# A helical minibinder for a fibronectin type-III domain-containing protein

A leucine on a β-strand, offering a hydrophobic side chain to pack against and a backbone to hydrogen-bond with, marked the binding site on this fibronectin type-III domain-containing protein from jawed vertebrates. A minibinder of 78 residues was varied against the site, each mutant being made from the best sequence so far, called the working design, and compared with it. Every structure and outcome described here was predicted by computer, and none was measured.

Target sequence: MGRFLVYLRSTVLLFFTYFNICLITADIPAAPVNVTVRHLQANSAVVSWEVADGDAVIGYAISQQKKDVRMLRLIQEVNTTSRSCVLWDLEENTEYIVHVQSIGLSGVSPVSDPITFRTPKEAEKSASKGNSGPMCFNRKA

Starting binder: SPEDQEIIAAMRILQIALENVLEAEDPEELAELIRQAMRIAKRYQKKFKKKKSKMAKKFKIFYKYYMAFLNLYKALNQ

Folding the sequences together gives this model.
């Protein structure tokens, strides 16, 4: 069993090498900076970031996890002009940790500084919307 | 090309997801990471399936092996 897992890991590493051969040129991009949460809702959030040298970036990878869970959930974003991503399927009243990586032709940047936020409860969100806007937001979806 | 860059970026994202799977220490964590990796891969396959470039054809091959590996790894770790 152990030797089989070693062979399997080696096979996967060869797989990485095969698909990365054509991507061995030049610069690894800088990590994104100033990661922030902008539009926090009970089940979603908008995360935005800044990039120092956008020309080297061909995409971004956003990772999230619940604070109480070590597991990272990878949220993909493939757009060199985007500086934000919508996180879906978040649990209400839950604390999350998020970081972002820049993707280049030759590799992936280090992770950004992480950002932590807590989603509101739907009841808390409804009260806030009552103060700032009508219930018609729920019908526009 | 912009299309090729998008496909390359997708393969790198899937590589990150796969590395997370291979590093998982906990069976529950592993199962969730595999499901996530498969979900992401399927979304990219759907996005790229009508494209005919050389890189899109390479992605189709990548996708087939990627999904096969994840299914095998899931079965071996149950």

The binder had three helices. Helix 2 lay along target M71 to Q76, a stretch that included the leucine, L74. Helix 3 faced a helical part of the target bearing L8, V12, F15 and F19. Helix 1 reached both surfaces, as well as the strand and loop from target I103 to V108.

## Helix 2 and the target segment from R70 to Q76

The mutation L33R, in helix 2, was expected to make little difference to binding. The binder's leucine had packed against target L72, and arginine kept that contact while adding a hydrogen bond to the backbone of target R70. Its long hydrocarbon stem could plausibly stand in for leucine. Elsewhere, new contacts with target I21 and F15 came with losses at target I58, L74 and F19. The starting sequence remained the working design.

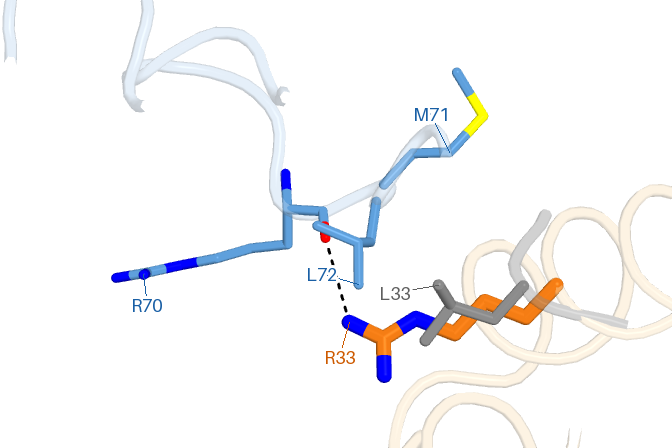
Binder mutation L33R, with the old side chain in gray, the new one in orange, and target R70, M71 and L72 in blue. Here and below, any dashes link polar atoms that lie close in one sampled model; a bond that most other predictions lack is treated as absent in the text.

Further along the helix, Y44R was also predicted to be neutral and was not kept. Tyrosine had rested against target Q76, whereas arginine hydrogen-bonded to it. Glutamine offers both a packing surface and a polar amide, and one interaction was apparently worth about as much as the other.

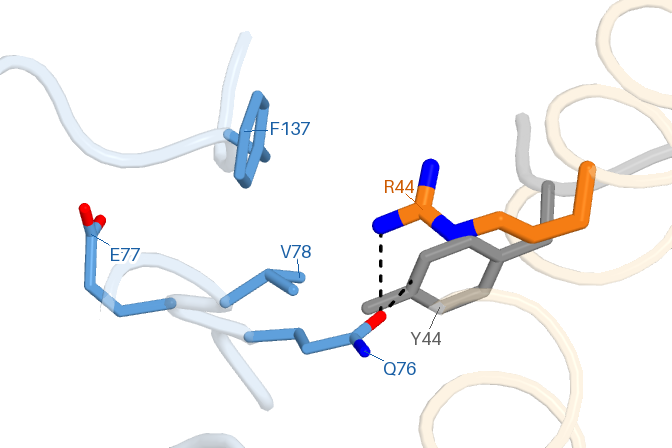
Binder mutation Y44R beside target Q76, E77, V78 and F137.

## The end and middle of helix 1

E23N, at the end of helix 1, was expected to help, and this mutant became the working design. Neither glutamate nor asparagine made a steady contact with the target, and binder I13 and I40 stopped packing against target L74. The mutation removed a negative charge, but the contacts did not explain the gain.

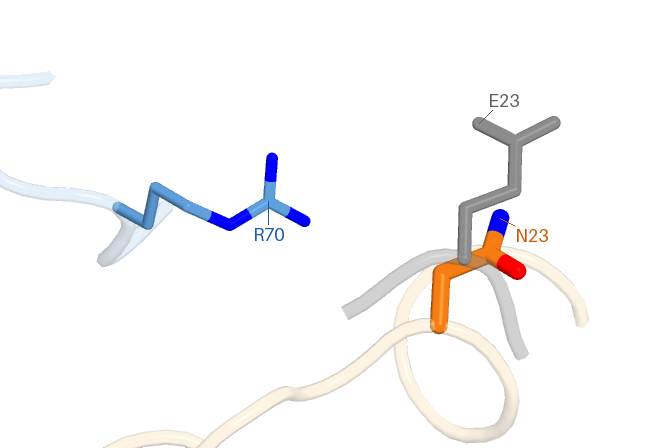
Binder mutation E23N shown with target R70.

R12P was expected to hurt severely and was discarded. The binder's arginine had lain against target I103, G107 and V108 and hydrogen-bonded to the backbones of target N20, G104 and L105. With proline, the binder could not be placed reliably on the target. Proline lacks arginine's reach and hydrogen-bond donors, and it also disrupts helices, so either lost contacts or a distorted helix 1 could have been responsible.

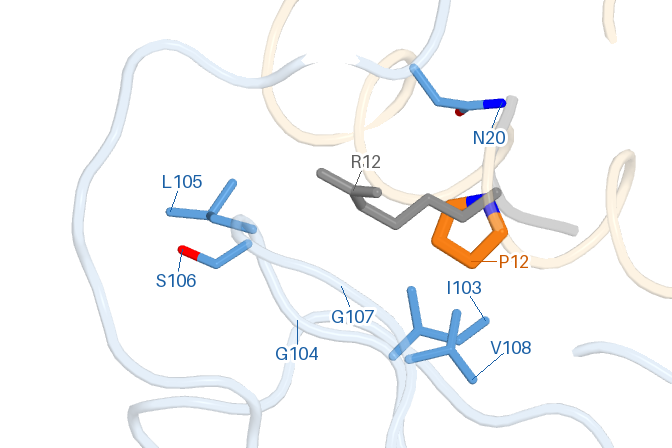
Binder mutation R12P, laid onto the earlier design's pose, with target N20 and I103 to V108.

## Around the target's R70 to L72 loop

With L33Y, binding was expected to stay about the same, and the working design was unchanged. Where leucine had touched only target L72, tyrosine covered M71 as well and hydrogen-bonded to the L72 backbone. Binder E29 also gained a salt bridge with target R70. These gains may have been offset, because binder R12 lost its hydrogen bond to target G104 and binder Q36 no longer packed against target R73.

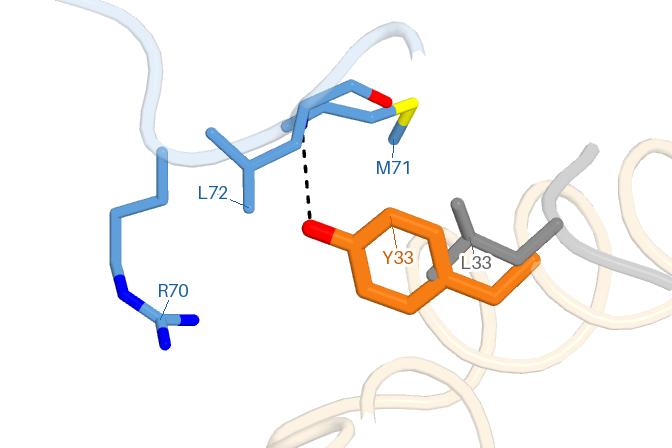
Binder mutation L33Y beside target R70, M71 and L72.

A mutant combining D26S, L33Y and L72F was expected to help, and all three mutations were carried forward. Y33 made the same contacts with target M71 and L72 as it had alone, and the salt bridge from binder E29 to target R70 appeared again. Binder positions 26, in a loop, and 72, in helix 3, had no steady target contact before or after. Since L33Y alone had been neutral, the gain presumably needed at least one of the other mutations, perhaps acting through the binder's own fold, but their effects could not be separated.

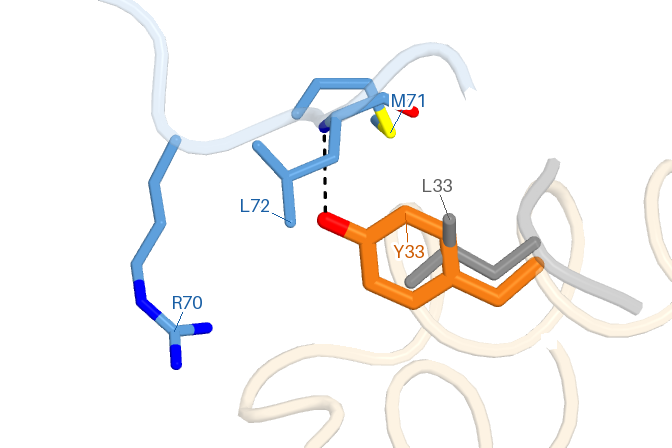
Binder mutation L33Y in the combined mutant, with target R70, M71 and L72.

The charge reversal E32R, in helix 2, was expected to hurt greatly and was rejected. Glutamate and arginine both packed against target M71. Elsewhere, binder Q36 gained packing with target L74, and binder I8 lost its contact with target I58. Such small shifts did not account for so large an effect. One possibility was that a positive charge was unwelcome near target R70 and R73.

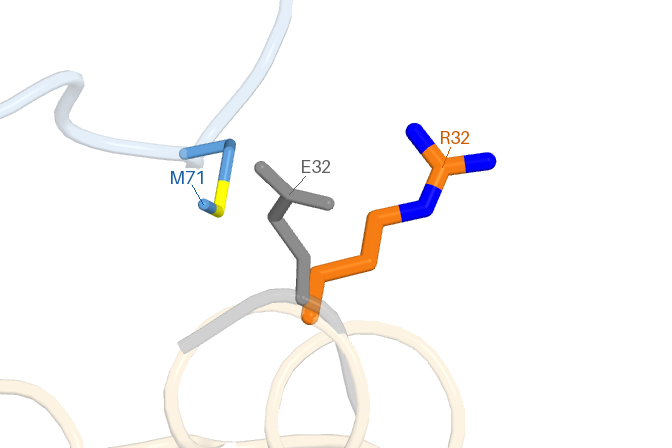
Binder mutation E32R beside target M71.

In the loop between helices 1 and 2, E25S was expected neither to help nor to hurt, so E25 stayed. The glutamate had packed against target R70 and formed a salt bridge with it. Serine made a hydrogen bond to the same arginine, while binder Q15 gained hydrogen bonds to target T17 and N20. The salt bridge therefore seemed replaceable, at least when other polar contacts took its place.

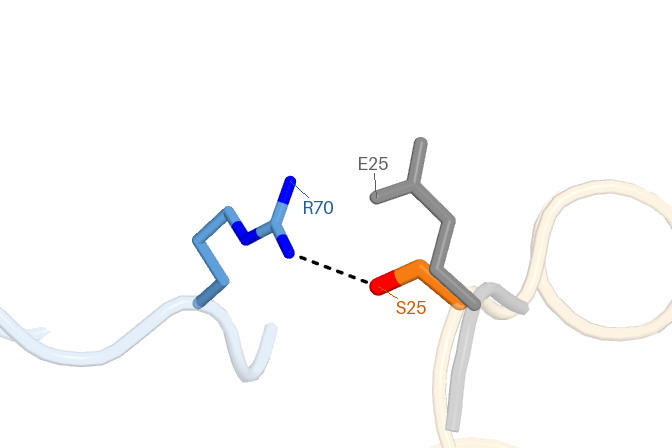
Binder mutation E25S beside target R70.

Q36E, in the middle of helix 2, was expected to hurt and was not adopted. Glutamine had hydrogen-bonded to the backbones of target L72 and L74, whereas glutamate only grazed target L74 and R139. The two side chains have nearly the same shape, but an amide can both donate and accept hydrogen bonds, while a carboxylate can only accept them. Pairing with this stretch of backbone probably required the donor.

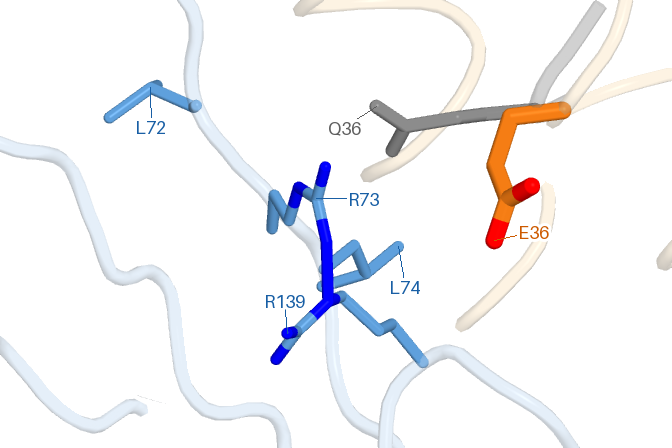
Binder mutation Q36E with target L72, R73, L74 and R139.

## Between the target's helical surface and its strands

Together, I16V, A24R and K58D were expected to hurt, and none was kept. In helix 1, valine preserved isoleucine's contacts with target L74 and V108. In the loop, arginine only brushed target R70, as alanine had. In helix 3, aspartate lost lysine's faint contact with target F19 and C22. Binder N23 and E25 also lost their interactions with target R70, although binder Y33 gained a hydrogen bond to its backbone. The new arginine may have disturbed this region, but no single mutation could be blamed.

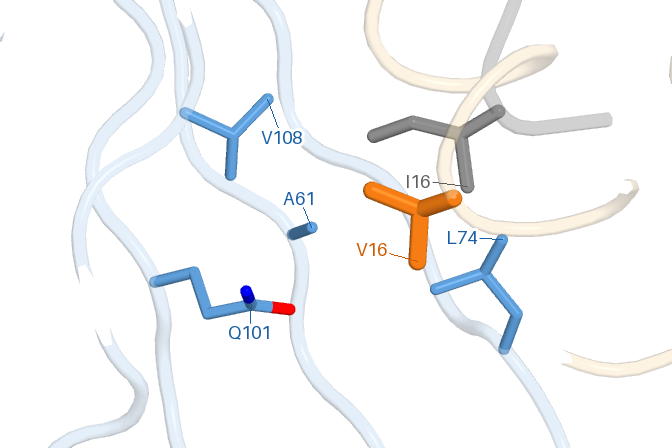
Binder mutation I16V with target A61, L74, Q101 and V108.

Binding was also expected to be hurt by L18I, in helix 1, so the leucine stayed. It had packed against target V12, L13 and F16, and isoleucine retained only F16. A new hydrogen bond from binder R39 to the backbone of target K140 evidently did not compensate. Isoleucine is as large as leucine but branches closer to the backbone, which probably made it a poorer fit for this hydrophobic patch.

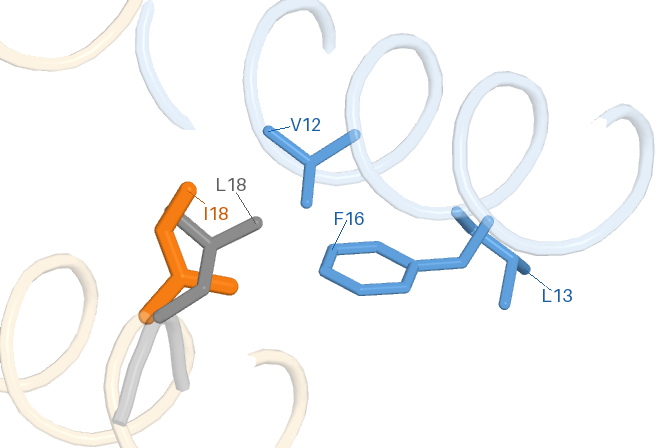
Binder mutation L18I beside target V12, L13 and F16.

M11R, earlier in the same helix, was expected to hurt badly and was dropped. Methionine had packed against target N20, and the mutant had no dependable predicted position on the target, leaving no new contacts to examine. A flexible, uncharged side chain may have fitted a space where arginine's charged tip could not stay hydrated.

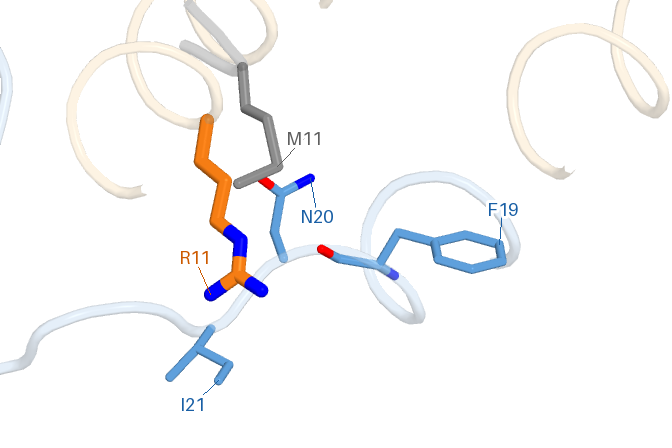
Binder mutation M11R with target F19, N20 and I21.

The mutant carrying E19V, I40N and Y73L, one mutation in each helix, was expected to hurt and was set aside. Valine lost glutamate's marginal contact with target L13. Asparagine exchanged isoleucine's packing against target L74 for a hydrogen bond to target Q76, and leucine failed to keep tyrosine's contact with target L8. Binder I8 also parted from target I58 and L105, while binder M11 gained contact with target F19. A net loss of hydrophobic packing was a plausible cause, though it could not be assigned to one mutation.

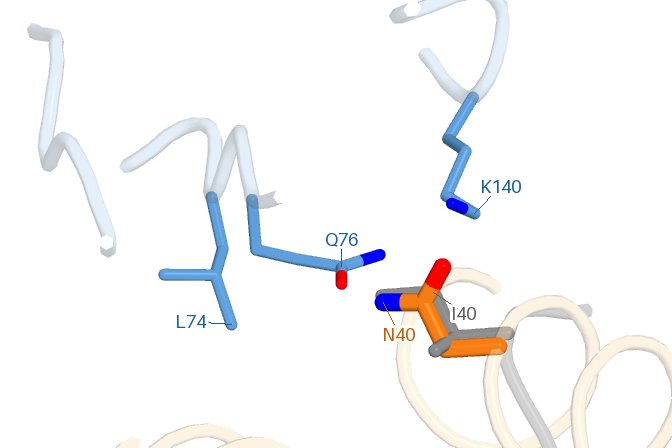
Binder mutation I40N with target L74, Q76 and K140.

## Target Q76 and the surfaces along helix 1

R43K, in helix 2, was expected to help and entered the working design. Arginine had scarcely reached target Q76, whereas lysine hydrogen-bonded to it. The neighbouring binder residue Y44 gained both packing and a hydrogen bond with the same glutamine, although binder Q5 and I8 lost contact with target I58. Because the charge was unchanged, the benefit probably came from geometry, with the smaller lysine letting positions 43 and 44 engage Q76 together.

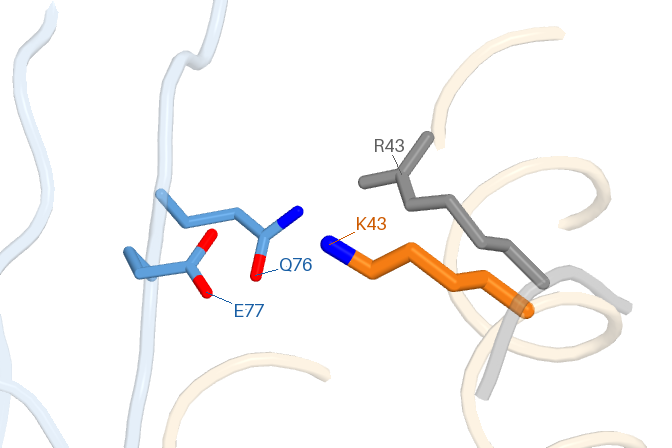
Binder mutation R43K beside target Q76 and E77.

The combination of L22D, E25Y and I40T was expected to hurt, leaving the working design as it was. Binder L22 had packed against target R9 and V12. Aspartate kept the R9 contact, adding a salt bridge and a backbone hydrogen bond, but lost V12. Tyrosine at position 25 lay against target R70 without glutamate's salt bridge, and threonine at position 40 only skimmed target Q76, where isoleucine had covered L74 and Q76. Binder N23 also lost a hydrogen bond to target R9. The new charge pair apparently could not repay these losses, whose individual costs were unresolved.

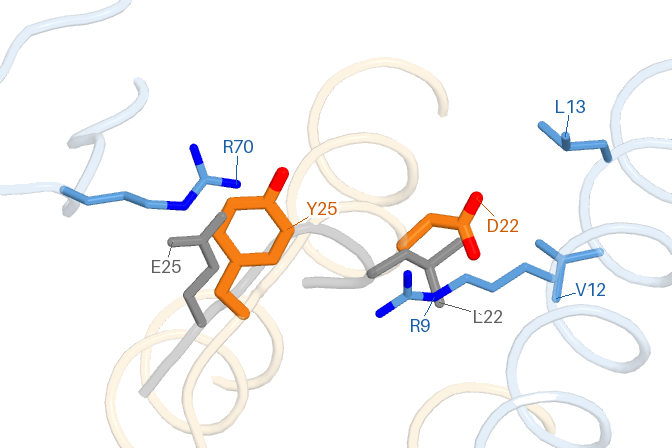
Binder mutations L22D and E25Y with target R9, V12, L13 and R70.

Removing a side chain with L18G was expected to hurt, and the leucine was again retained. Its packing against target V12 and F16 shrank to a slight touch on F16, and contacts shifted near the start of helix 1. Glycine also tends to destabilize helices. Both this mutant and L18I lost V12, which suggested that position 18 needed to span the patch from V12 to F16.

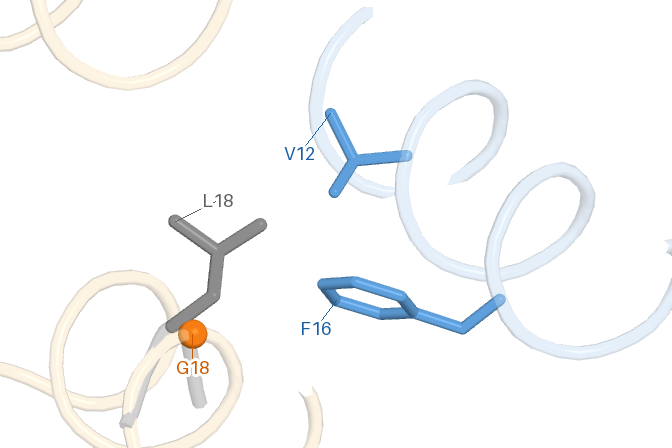
Binder mutation L18G beside target V12 and F16.

At the adjacent position, A17T was expected to hurt substantially and was rejected. Alanine had lightly touched target L74, and threonine made no steady target contact. Binder Q5 and E6 lost contacts with target L105, V78 and N79, while helix 1 gained others with target I58 and E77. The small local change did not explain the large effect. Threonine's polar, β-branched side chain may have crowded the binder's own packing or weakened the helix.

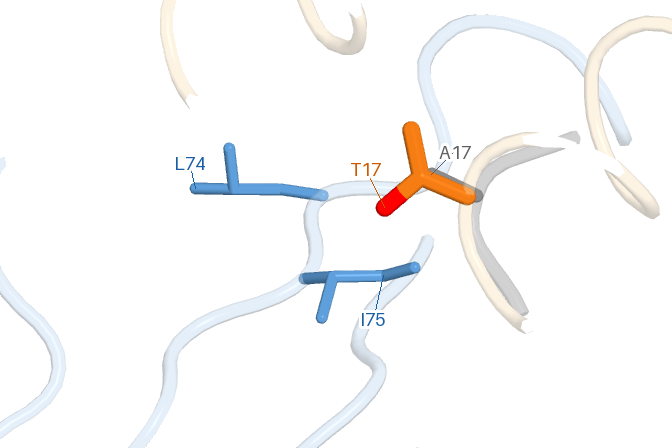
Binder mutation A17T with target L74 and I75.

## The whole interface

The best design overall carried E23N, D26S, L33Y, R43K and L72F. Together these mutations were expected to help greatly relative to the starting binder, and the interface was predicted with confidence.

Final binder: SPEDQEIIAAMRILQIALENVLNAESPEELAEYIRQAMRIAKKYQKKFKKKKSKMAKKFKIFYKYYMAFLNFYKALNQ

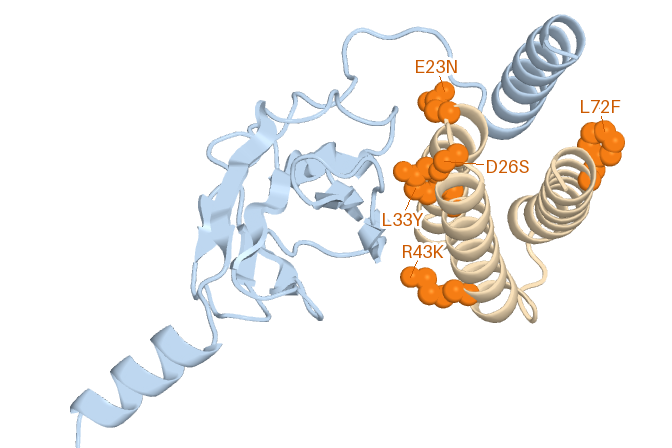
The final complex, with the target in pale blue, the binder in pale orange, and side chains that differ from the start as orange spheres.

On helix 1, the predictions favored arginine at position 12, hydrogen-bonded to the backbone of target G104 and L105, although only proline was tried in its place. They preferred methionine to arginine at 11, alanine to threonine at 17, and leucine to isoleucine or glycine at 18. Binder I13 and I16 covered the target's strands, while L22 and the helix 3 residues I61, F62, Y65, Y66, F69 and Y73 covered its helical surface. None of these hydrophobic contacts was tested by a single mutation.

On helix 2, the predictions favored glutamate at 32, glutamine at 36 to pair with the backbone of target L72 and L74, and lysine at 43 to reach target Q76, with I40 packed between the last two. Positions 25, 33 and 44 tolerated single replacements that kept contact with target R70, L72 and Q76, respectively. Asparagine was preferred at binder position 23, where it eventually hydrogen-bonded to target R9, and S26, Y33 and F72 were favored as a group. Above all, the predictions argued against proline at 12, arginine at 11 or 32, and threonine at 17, and less strongly against an acid at 36 or combinations that traded hydrophobic packing for polar contacts.